Target, a PqqD family protein from Sphingomonas: MSATYRRTAATMSTDVGDDVVALQADRGFAYGMEEVTATVWRLLEEPRGIDDLVARLTSEYEVDDAQCRAEVVALLEQMTSEGLVEEVR

Starting binder, a nanobody (VHH): QVQLQESGGGLVQPGGSLRLSCAASGFTLSDYTMSWVRQAPGEGREWVSTITWASGTTYYADSVKGRFTIARDNVKNTLYLLMDSLKSDDTAVYYCARLDPLAGRYDYWGQGTQVTVSS

Predicted structure:
Amino acid sequence: MSATYRRTAATMSTDVGDDVVALQADRGFAYGMEEVTATVWRLLEEPRGIDDLVARLTSEYEVDDAQCRAEVVALLEQMTSEGLVEEVR
Amino acid sequence: QVQLQESGGGLVQPGGSLRLSCAASGFTLSDYTMSWVRQAPGEGREWVSTITWASGTTYYADSVKGRFTIARDNVKNTLYLLMDSLKSDDTAVYYCARLDPLAGRYDYWGQGTQVTVSS
């Protein structure tokens, strides 16, 4: 079972070329996101679960499913701790 | 200042077992997602296993699932890879690495420890 995640209301972002720059307004920190991380951020324009994120990433990138899942979980844990995303419910 | 030091490799027969250790210094191991990655002679690096920092959830490559176990000991600040039922295909230098999830890459690597599975 995977939780659903969404961007927090305090986070704003914009594309810079292929990358994303996000600002978490409550903490006042800016974050640069590249490659897979930028892709995950863009996918979270709408709330999404881990299974959905992994499925979309493995369709776009040549990456092992288990490795992709490990990295997505680690990424979401970090984004949550930074206040960039939150678990829905 | 961040350092990772692998140990526990060696020569073992097929079907044998080894326990690899990765001593971490300069950071608290449980605050970071950690992985084992291996490299066979003439090959690229192959991801083996990951333990996530917040939940401690473990993940394994299909080639090692059921045979390898990743674990961490927060008291000793040490990461382990318990390897059972070793096969010749497991011969490689094994590295522990610290994941930077926002960058999507490993920011620190150990020097590696050699595992050789041969009859």

The site is largely helical. The binder's CDR2 lies along the target from Arg69 to Ser81, with hydrogen bonds to Glu77, while its CDR3 reaches target Tyr31, Thr37, Leu75, Gln78 and Met79. Binder Thr33 in CDR1 touches target Ala74, and framework Trp47 rests against target Ala66 and Gln67. Numbering is sequential along each chain and follows no antibody scheme.

All structures and outcomes here are computed predictions, unverified by measurement. Each step alters the working design, the best binder so far.

## Step 1: Position 55

Q: In CDR2, binder Ser55 hydrogen-bonds to target Glu77 through both backbone and side chain. Would serine 55 to threonine be expected to raise or lower binding?

A: Neither; predicted binding is about the same, and serine stays. Threonine loses the backbone bond but keeps the side-chain one, so its hydroxyl may be enough.

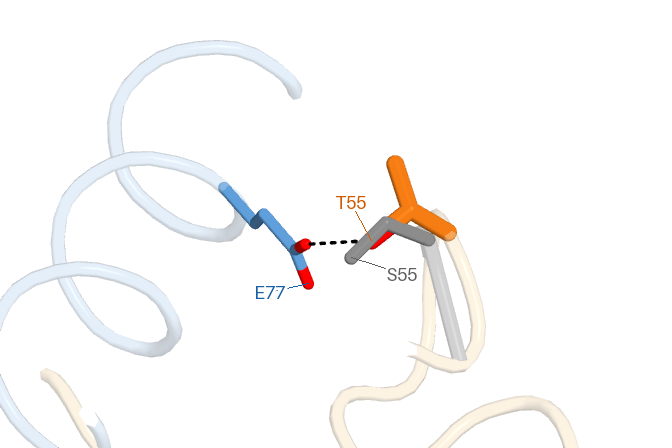
Serine 55 to threonine beside target Glu77, with the old side chain gray, the new one orange and the target blue. Throughout, dashed lines are the polar contacts of just the one model drawn; only those that persist from model to model count as bonds in the text.

## Step 2: Position 55

Q: Should I expect serine 55 to isoleucine, at the same contact with target Glu77, to boost binding?

A: No, expect a steep decline. The variant cannot be placed reliably on the target. Isoleucine probably puts hydrophobic bulk against a carboxylate that needs a hydrogen-bond donor.

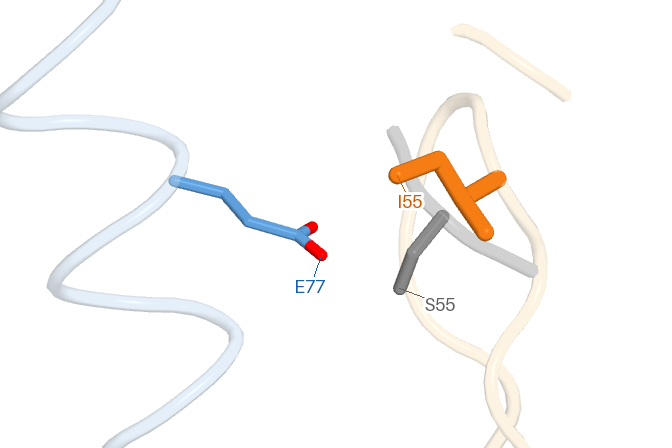
Serine 55 to isoleucine near target Glu77, overlaid on the working design's pose.

## Step 3: Position 55

Q: True or false: serine 55 to alanine, removing the hydroxyl that meets target Glu77, is predicted to cost binding.

A: True, predicted binding is lower, and the binder's placement is uncertain. Alanine adds no bulk, so the missing hydroxyl is the likely cause.

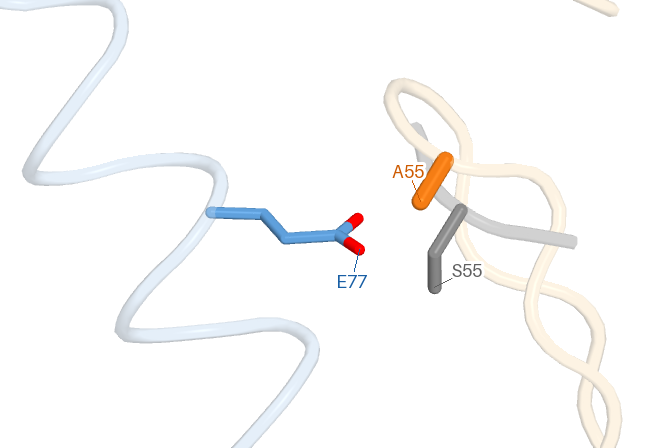
Serine 55 to alanine beside target Glu77.

## Step 4: Position 50

Q: Binder Thr50 in CDR2 rests against target Ala70. Could threonine 50 to alanine weaken the interaction?

A: Yes, it is predicted to weaken it. No dependable arrangement emerges, but a shorter side chain may leave a gap over the small target alanine.

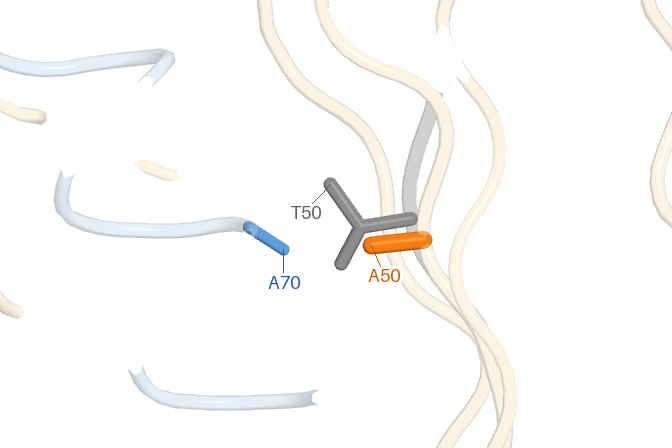
Threonine 50 to alanine beside target Ala70.

## Step 5: Position 54

Q: Binder Ala54 in CDR2 touches target Glu77 and gives it a backbone hydrogen bond. Does alanine 54 to lysine make a better binder?

A: Yes, it is predicted to be better, and it becomes the working design. Lysine keeps both interactions, and binder Trp53 gains contact with target Gln78. A positive charge may suit this acidic spot, although no salt bridge appears.

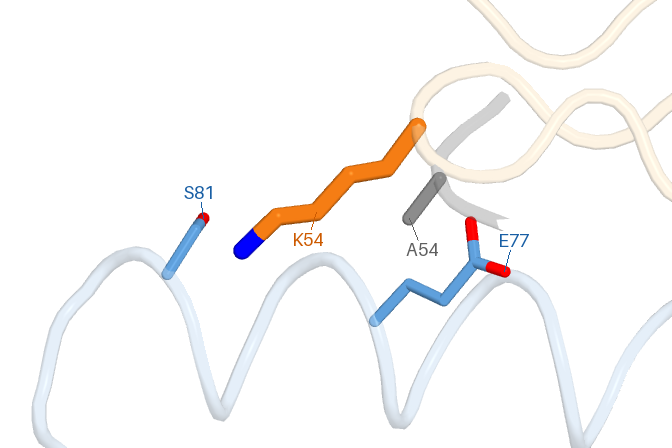
Alanine 54 to lysine with target Glu77 and Ser81.

## Step 6: Positions 52 and 104

Q: Binder Thr52 in CDR2 touches target Ala74 and hydrogen-bonds to Glu77, while the backbone of Gly104 in CDR3 bonds to target Thr37. Could threonine 52 to histidine with glycine 104 to asparagine give a tighter hold?

A: No, the predicted hold is far looser, with no trustworthy fit. Both larger side chains could disturb hydrogen bonds, and their effects cannot be separated.

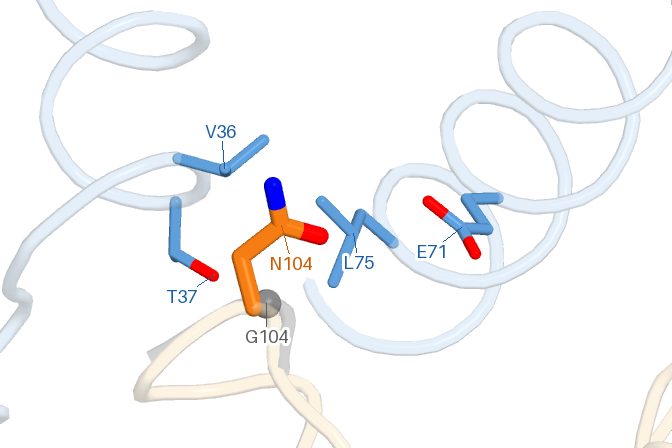
Glycine 104 to asparagine, overlaid on the working design's pose, with target Val36, Thr37, Glu71 and Leu75.

## Step 7: Positions 53, 54 and 59

Q: In CDR2, Trp53 contacts target Glu77, Gln78 and Ser81, Lys54 meets target Glu77, and Tyr59 covers target Arg69, Ala70 and Val73. Would tryptophan 53 to tyrosine, lysine 54 to tyrosine and tyrosine 59 to methionine be expected to raise or lower binding?

A: Lower it sharply, by prediction. The new contacts are uncertain. A smaller ring at 53, a lost charge at 54 and a lost ring at 59 could each contribute.

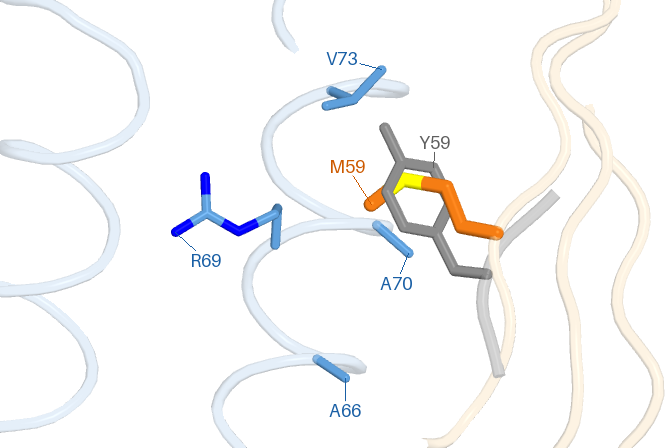
Tyrosine 59 to methionine with target Ala66, Arg69, Ala70 and Val73.

## Step 8: Positions 54, 103 and 105

Q: Binder Lys54 meets target Glu77. In CDR3, Ala103 touches target Glu34 and pairs backbones with target Val36, while Arg105 forms salt bridges with target Glu34 and Glu35. Should I expect lysine 54 to arginine, alanine 103 to glycine and arginine 105 to lysine to boost binding?

A: No, expect a large decline. The model settles on no convincing complex. Charges are preserved, so side-chain shape or glycine's added flexibility may be responsible.

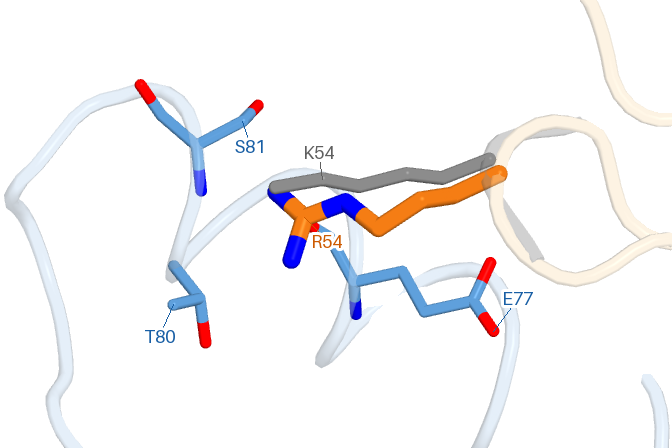
Lysine 54 to arginine with target Glu77, Thr80 and Ser81.

## Step 9: Positions 59 and 106

Q: Binder Tyr59 covers target Arg69, Ala70 and Val73, and Tyr106 in CDR3 touches and hydrogen-bonds to target Glu71. True or false: tyrosine 59 to isoleucine with tyrosine 106 to serine is predicted to cost binding.

A: True, the predicted loss is large, and the binder's position becomes unclear. The smaller side chains probably cannot cover the helix as the rings do.

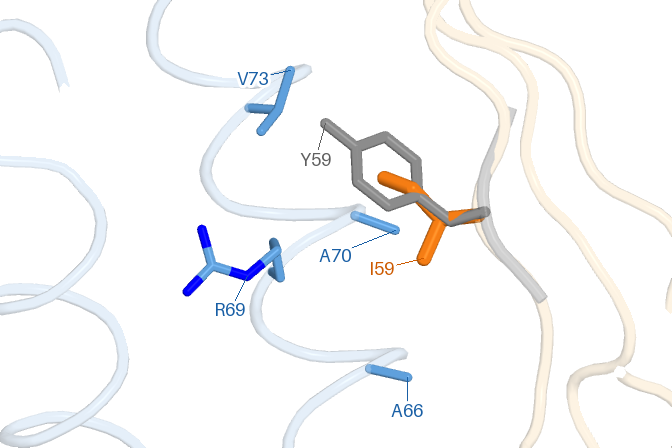
Tyrosine 59 to isoleucine with target Ala66, Arg69, Ala70 and Val73.

## Step 10: Positions 55, 57 and 99

Q: Binder Ser55 bonds to target Glu77, Thr57 in CDR2 has no steady partner, and Leu99 in CDR3 grazes target Ala74 and Leu75. Could serine 55 to threonine, threonine 57 to serine and leucine 99 to tyrosine weaken the interaction?

A: Unlikely; they are predicted to strengthen it, and all three enter the working design. Binder Thr55 lies against target Glu77 and hydrogen-bonds to it, binder Ser57 brushes it, and binder Tyr99 rests on target Glu71 and Ala74. The ring's fuller contact may help, though this step does not isolate it.

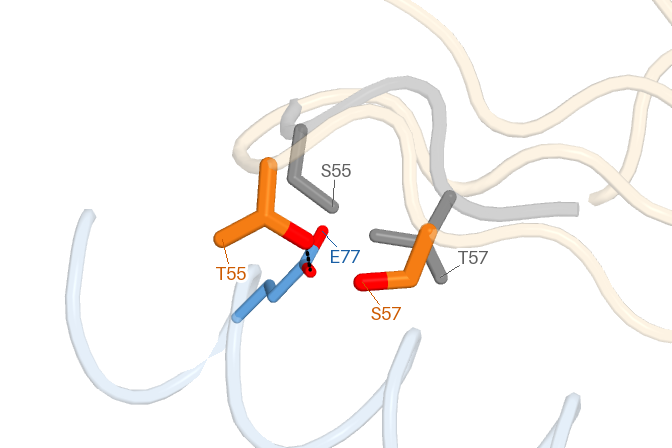
Serine 55 to threonine and threonine 57 to serine beside target Glu77.

## Step 11: Positions 55, 101 and 102

Q: Binder Thr55 bonds to target Glu77. In CDR3, Pro101 and Leu102 make backbone bonds to target Thr37 and touch target Gln78, with the proline also meeting target Ala74 and Leu75. Do threonine 55 to asparagine, proline 101 to serine and leucine 102 to threonine make a better binder?

A: No, it is predicted to be much poorer. Binder Asn55 adds a backbone bond to target Glu77. Binder Ser101 hydrogen-bonds to target Gln78 but leaves Ala74, and binder Thr102 keeps only its backbone bond. The extra hydrogen bonds apparently fail to repay the lost nonpolar packing.

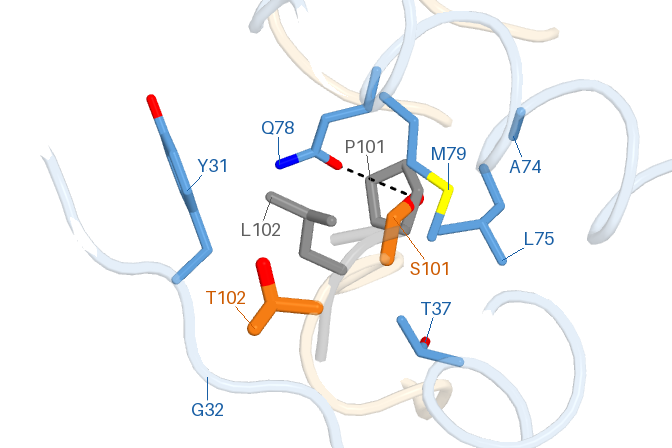
Proline 101 to serine and leucine 102 to threonine, with target residues including Thr37, Ala74 and Gln78.

## Step 12: Position 99

Q: Binder Tyr99 rests on target Glu71 and Ala74. Could tyrosine 99 to histidine give a tighter hold?

A: No, the modelled hold is looser. Histidine only skims target Glu71, although binder Thr52 gains packing against target Glu77. The smaller ring probably fills this space less well.

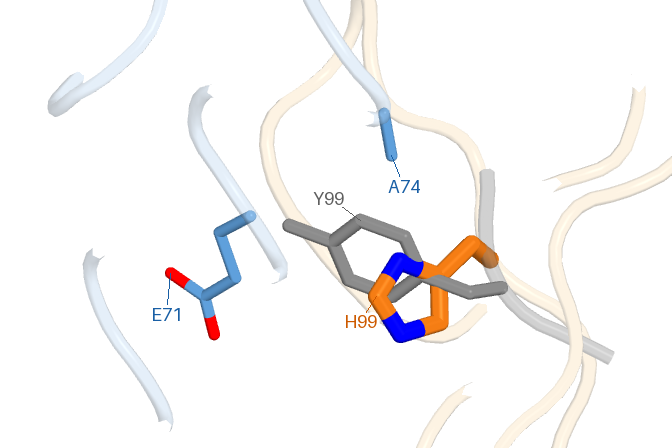
Tyrosine 99 to histidine with target Glu71 and Ala74.

## Step 13: Positions 59 and 99

Q: Binder Tyr59 covers target Arg69, Ala70 and Val73, and binder Tyr99 meets target Glu71 and Ala74. Would tyrosine 59 to threonine with tyrosine 99 to leucine be expected to raise or lower binding?

A: A large drop is expected, and no reliable complex results. Earlier working designs tolerate leucine at 99, which casts suspicion on position 59 without proving the case.

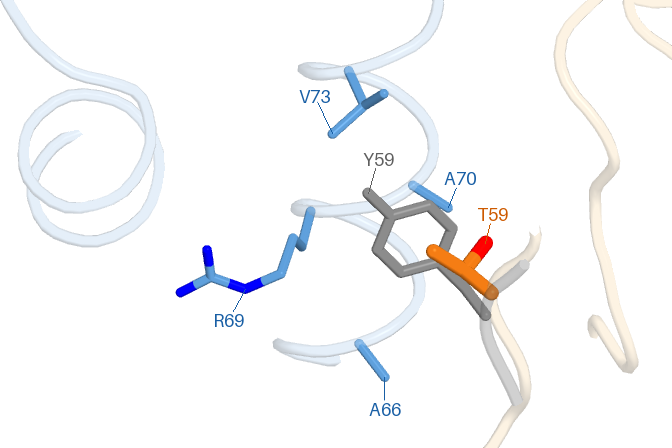
Tyrosine 59 to threonine with target Ala66, Arg69, Ala70 and Val73.

## Step 14: Positions 101 and 102

Q: Binder Pro101 touches target Ala74, Leu75 and Gln78, binder Leu102 touches target Gln78, and both backbones bond to target Thr37. Should I expect proline 101 to valine with leucine 102 to tyrosine to boost binding?

A: Yes, a boost is predicted, and both replacements join the working design. Valine keeps proline's contacts. Tyrosine spreads across target Tyr31, Met33, Leu75, Gln78, Met79, Glu82 and Leu84. It hydrogen-bonds to target Glu82, and its backbone switches from target Thr37 to Glu34. A ring with a polar tip plausibly suits this largely hydrophobic pocket, though valine may contribute too.

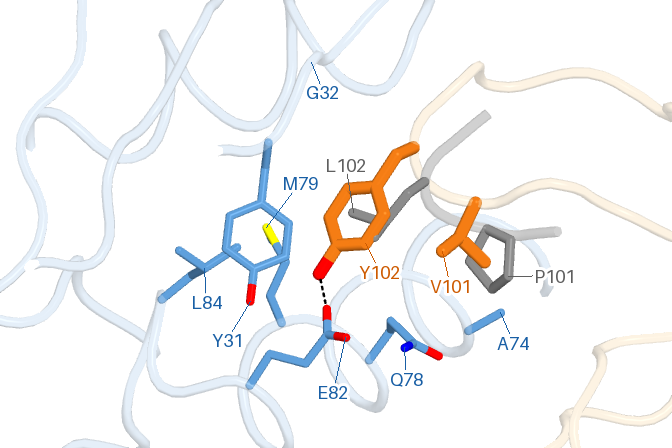
Proline 101 to valine and leucine 102 to tyrosine, with target residues including Tyr31, Met79, Glu82 and Leu84.

## Step 15: Positions 101 and 103

Q: Binder Val101 contacts target Thr37, Ala74, Leu75 and Gln78, and binder Ala103 now just brushes target Glu34 and Glu35. True or false: valine 101 to tyrosine with alanine 103 to phenylalanine is predicted to cost binding.

A: True, computed binding falls greatly. Binder Phe103 meets target Glu34, and binder Gly104 gains a backbone bond to target Thr37. However, binder Tyr101 loses target Leu75, and binder Tyr102 loses target Met33, Leu75 and Gln78. The added bulk seems to lever that tyrosine partly out of its pocket.

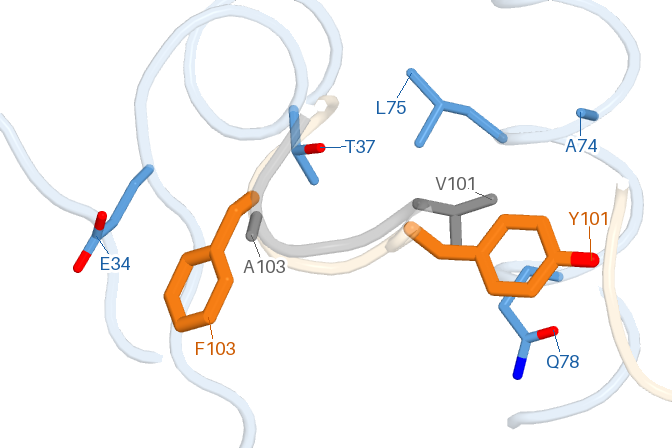
Valine 101 to tyrosine and alanine 103 to phenylalanine, with target Glu34, Thr37, Ala74, Leu75 and Gln78.

## Step 16: Position 103

Q: Binder Ala103 lightly contacts target Glu34 and Glu35. Could alanine 103 to phenylalanine alone weaken the interaction?

A: Yes, weakening is predicted. The ring lies against target Glu34, probably a poor partner for a hydrophobic group. The milder loss than in step 15 suggests that tyrosine at 101 does additional harm there.

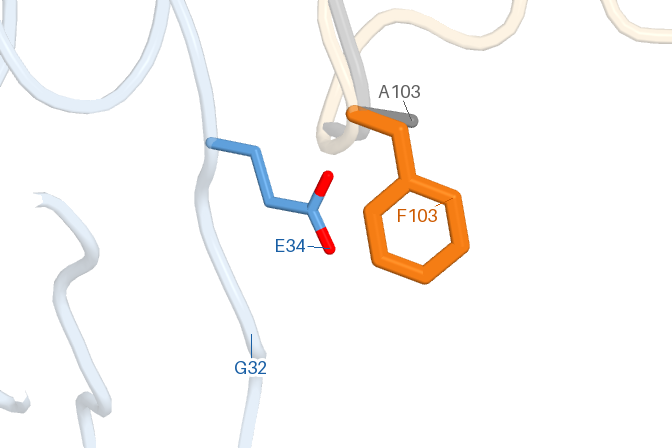
Alanine 103 to phenylalanine with target Gly32 and Glu34.

## Step 17: Positions 102, 103 and 105

Q: Binder Tyr102 fills the pocket by target Met79, binder Ala103 brushes target Glu34 and Glu35, and binder Arg105 forms a salt bridge with target Glu34. Do tyrosine 102 to leucine, alanine 103 to phenylalanine and arginine 105 to lysine make a better binder?

A: No, it is predicted to be far poorer. Lysine keeps the salt bridge, phenylalanine meets target Glu34, and binder Trp53 gains a bond to the backbone of target Ala74. Leucine makes a backbone bond to target Thr37 but reaches only Tyr31 and Gln78 in the pocket. That emptier pocket likely adds to phenylalanine's cost.

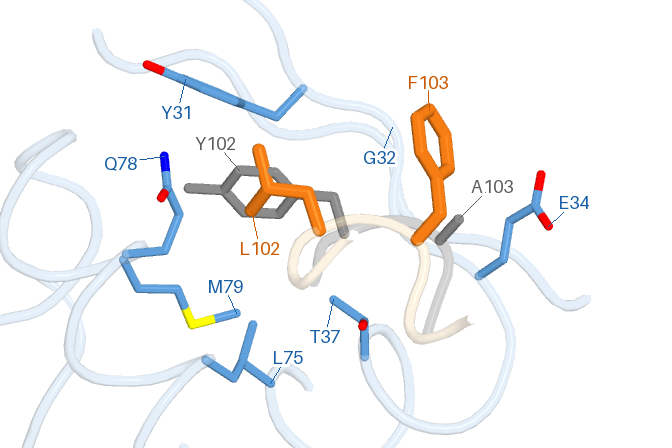
Tyrosine 102 to leucine and alanine 103 to phenylalanine, with target residues including Tyr31, Glu34 and Gln78.

## The resulting design

The best design comes from step 14 and is predicted to bind far better than the start: QVQLQESGGGLVQPGGSLRLSCAASGFTLSDYTMSWVRQAPGEGREWVSTITWKTGSTYYADSVKGRFTIARDNVKNTLYLLMDSLKSDDTAVYYCARYDVYAGRYDYWGQGTQVTVSS

It carries alanine 54 to lysine, serine 55 to threonine, threonine 57 to serine, leucine 99 to tyrosine, proline 101 to valine and leucine 102 to tyrosine.

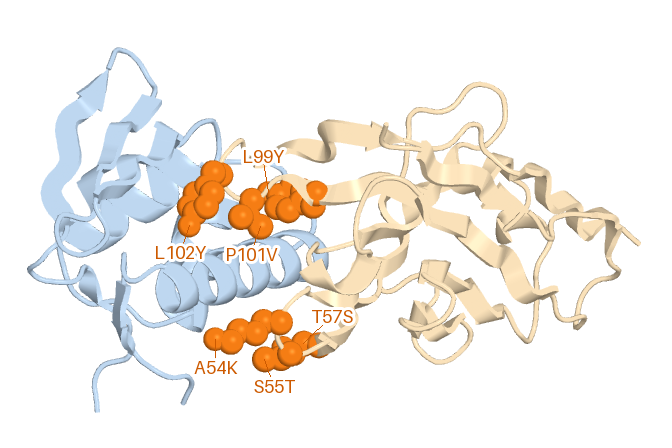
The final complex, with the target pale blue, the binder pale orange and the changed side chains as orange spheres.

## What this target wants

The predictions favor a CDR2 that surrounds target Glu77 with hydrogen-bond donors: threonine at 52, the backbone of a lysine at 54, and serine or threonine at 55. Along the helix, they favor binder Thr50 over alanine and Tyr99 over histidine. Binder Trp53 and Tyr59 also look worth keeping, though neither is replaced alone.

In CDR3, they favor a compact nonpolar residue at 101 beside a tyrosine at 102 that fills the hydrophobic pocket and bonds to target Glu82. Alanine suits position 103, and binder Arg105 supplies a positive charge for target Glu34.

They argue against nonpolar replacements at 55, bulky rings at 101 or 103, and trading the packing at 101 and 102 for small polar side chains.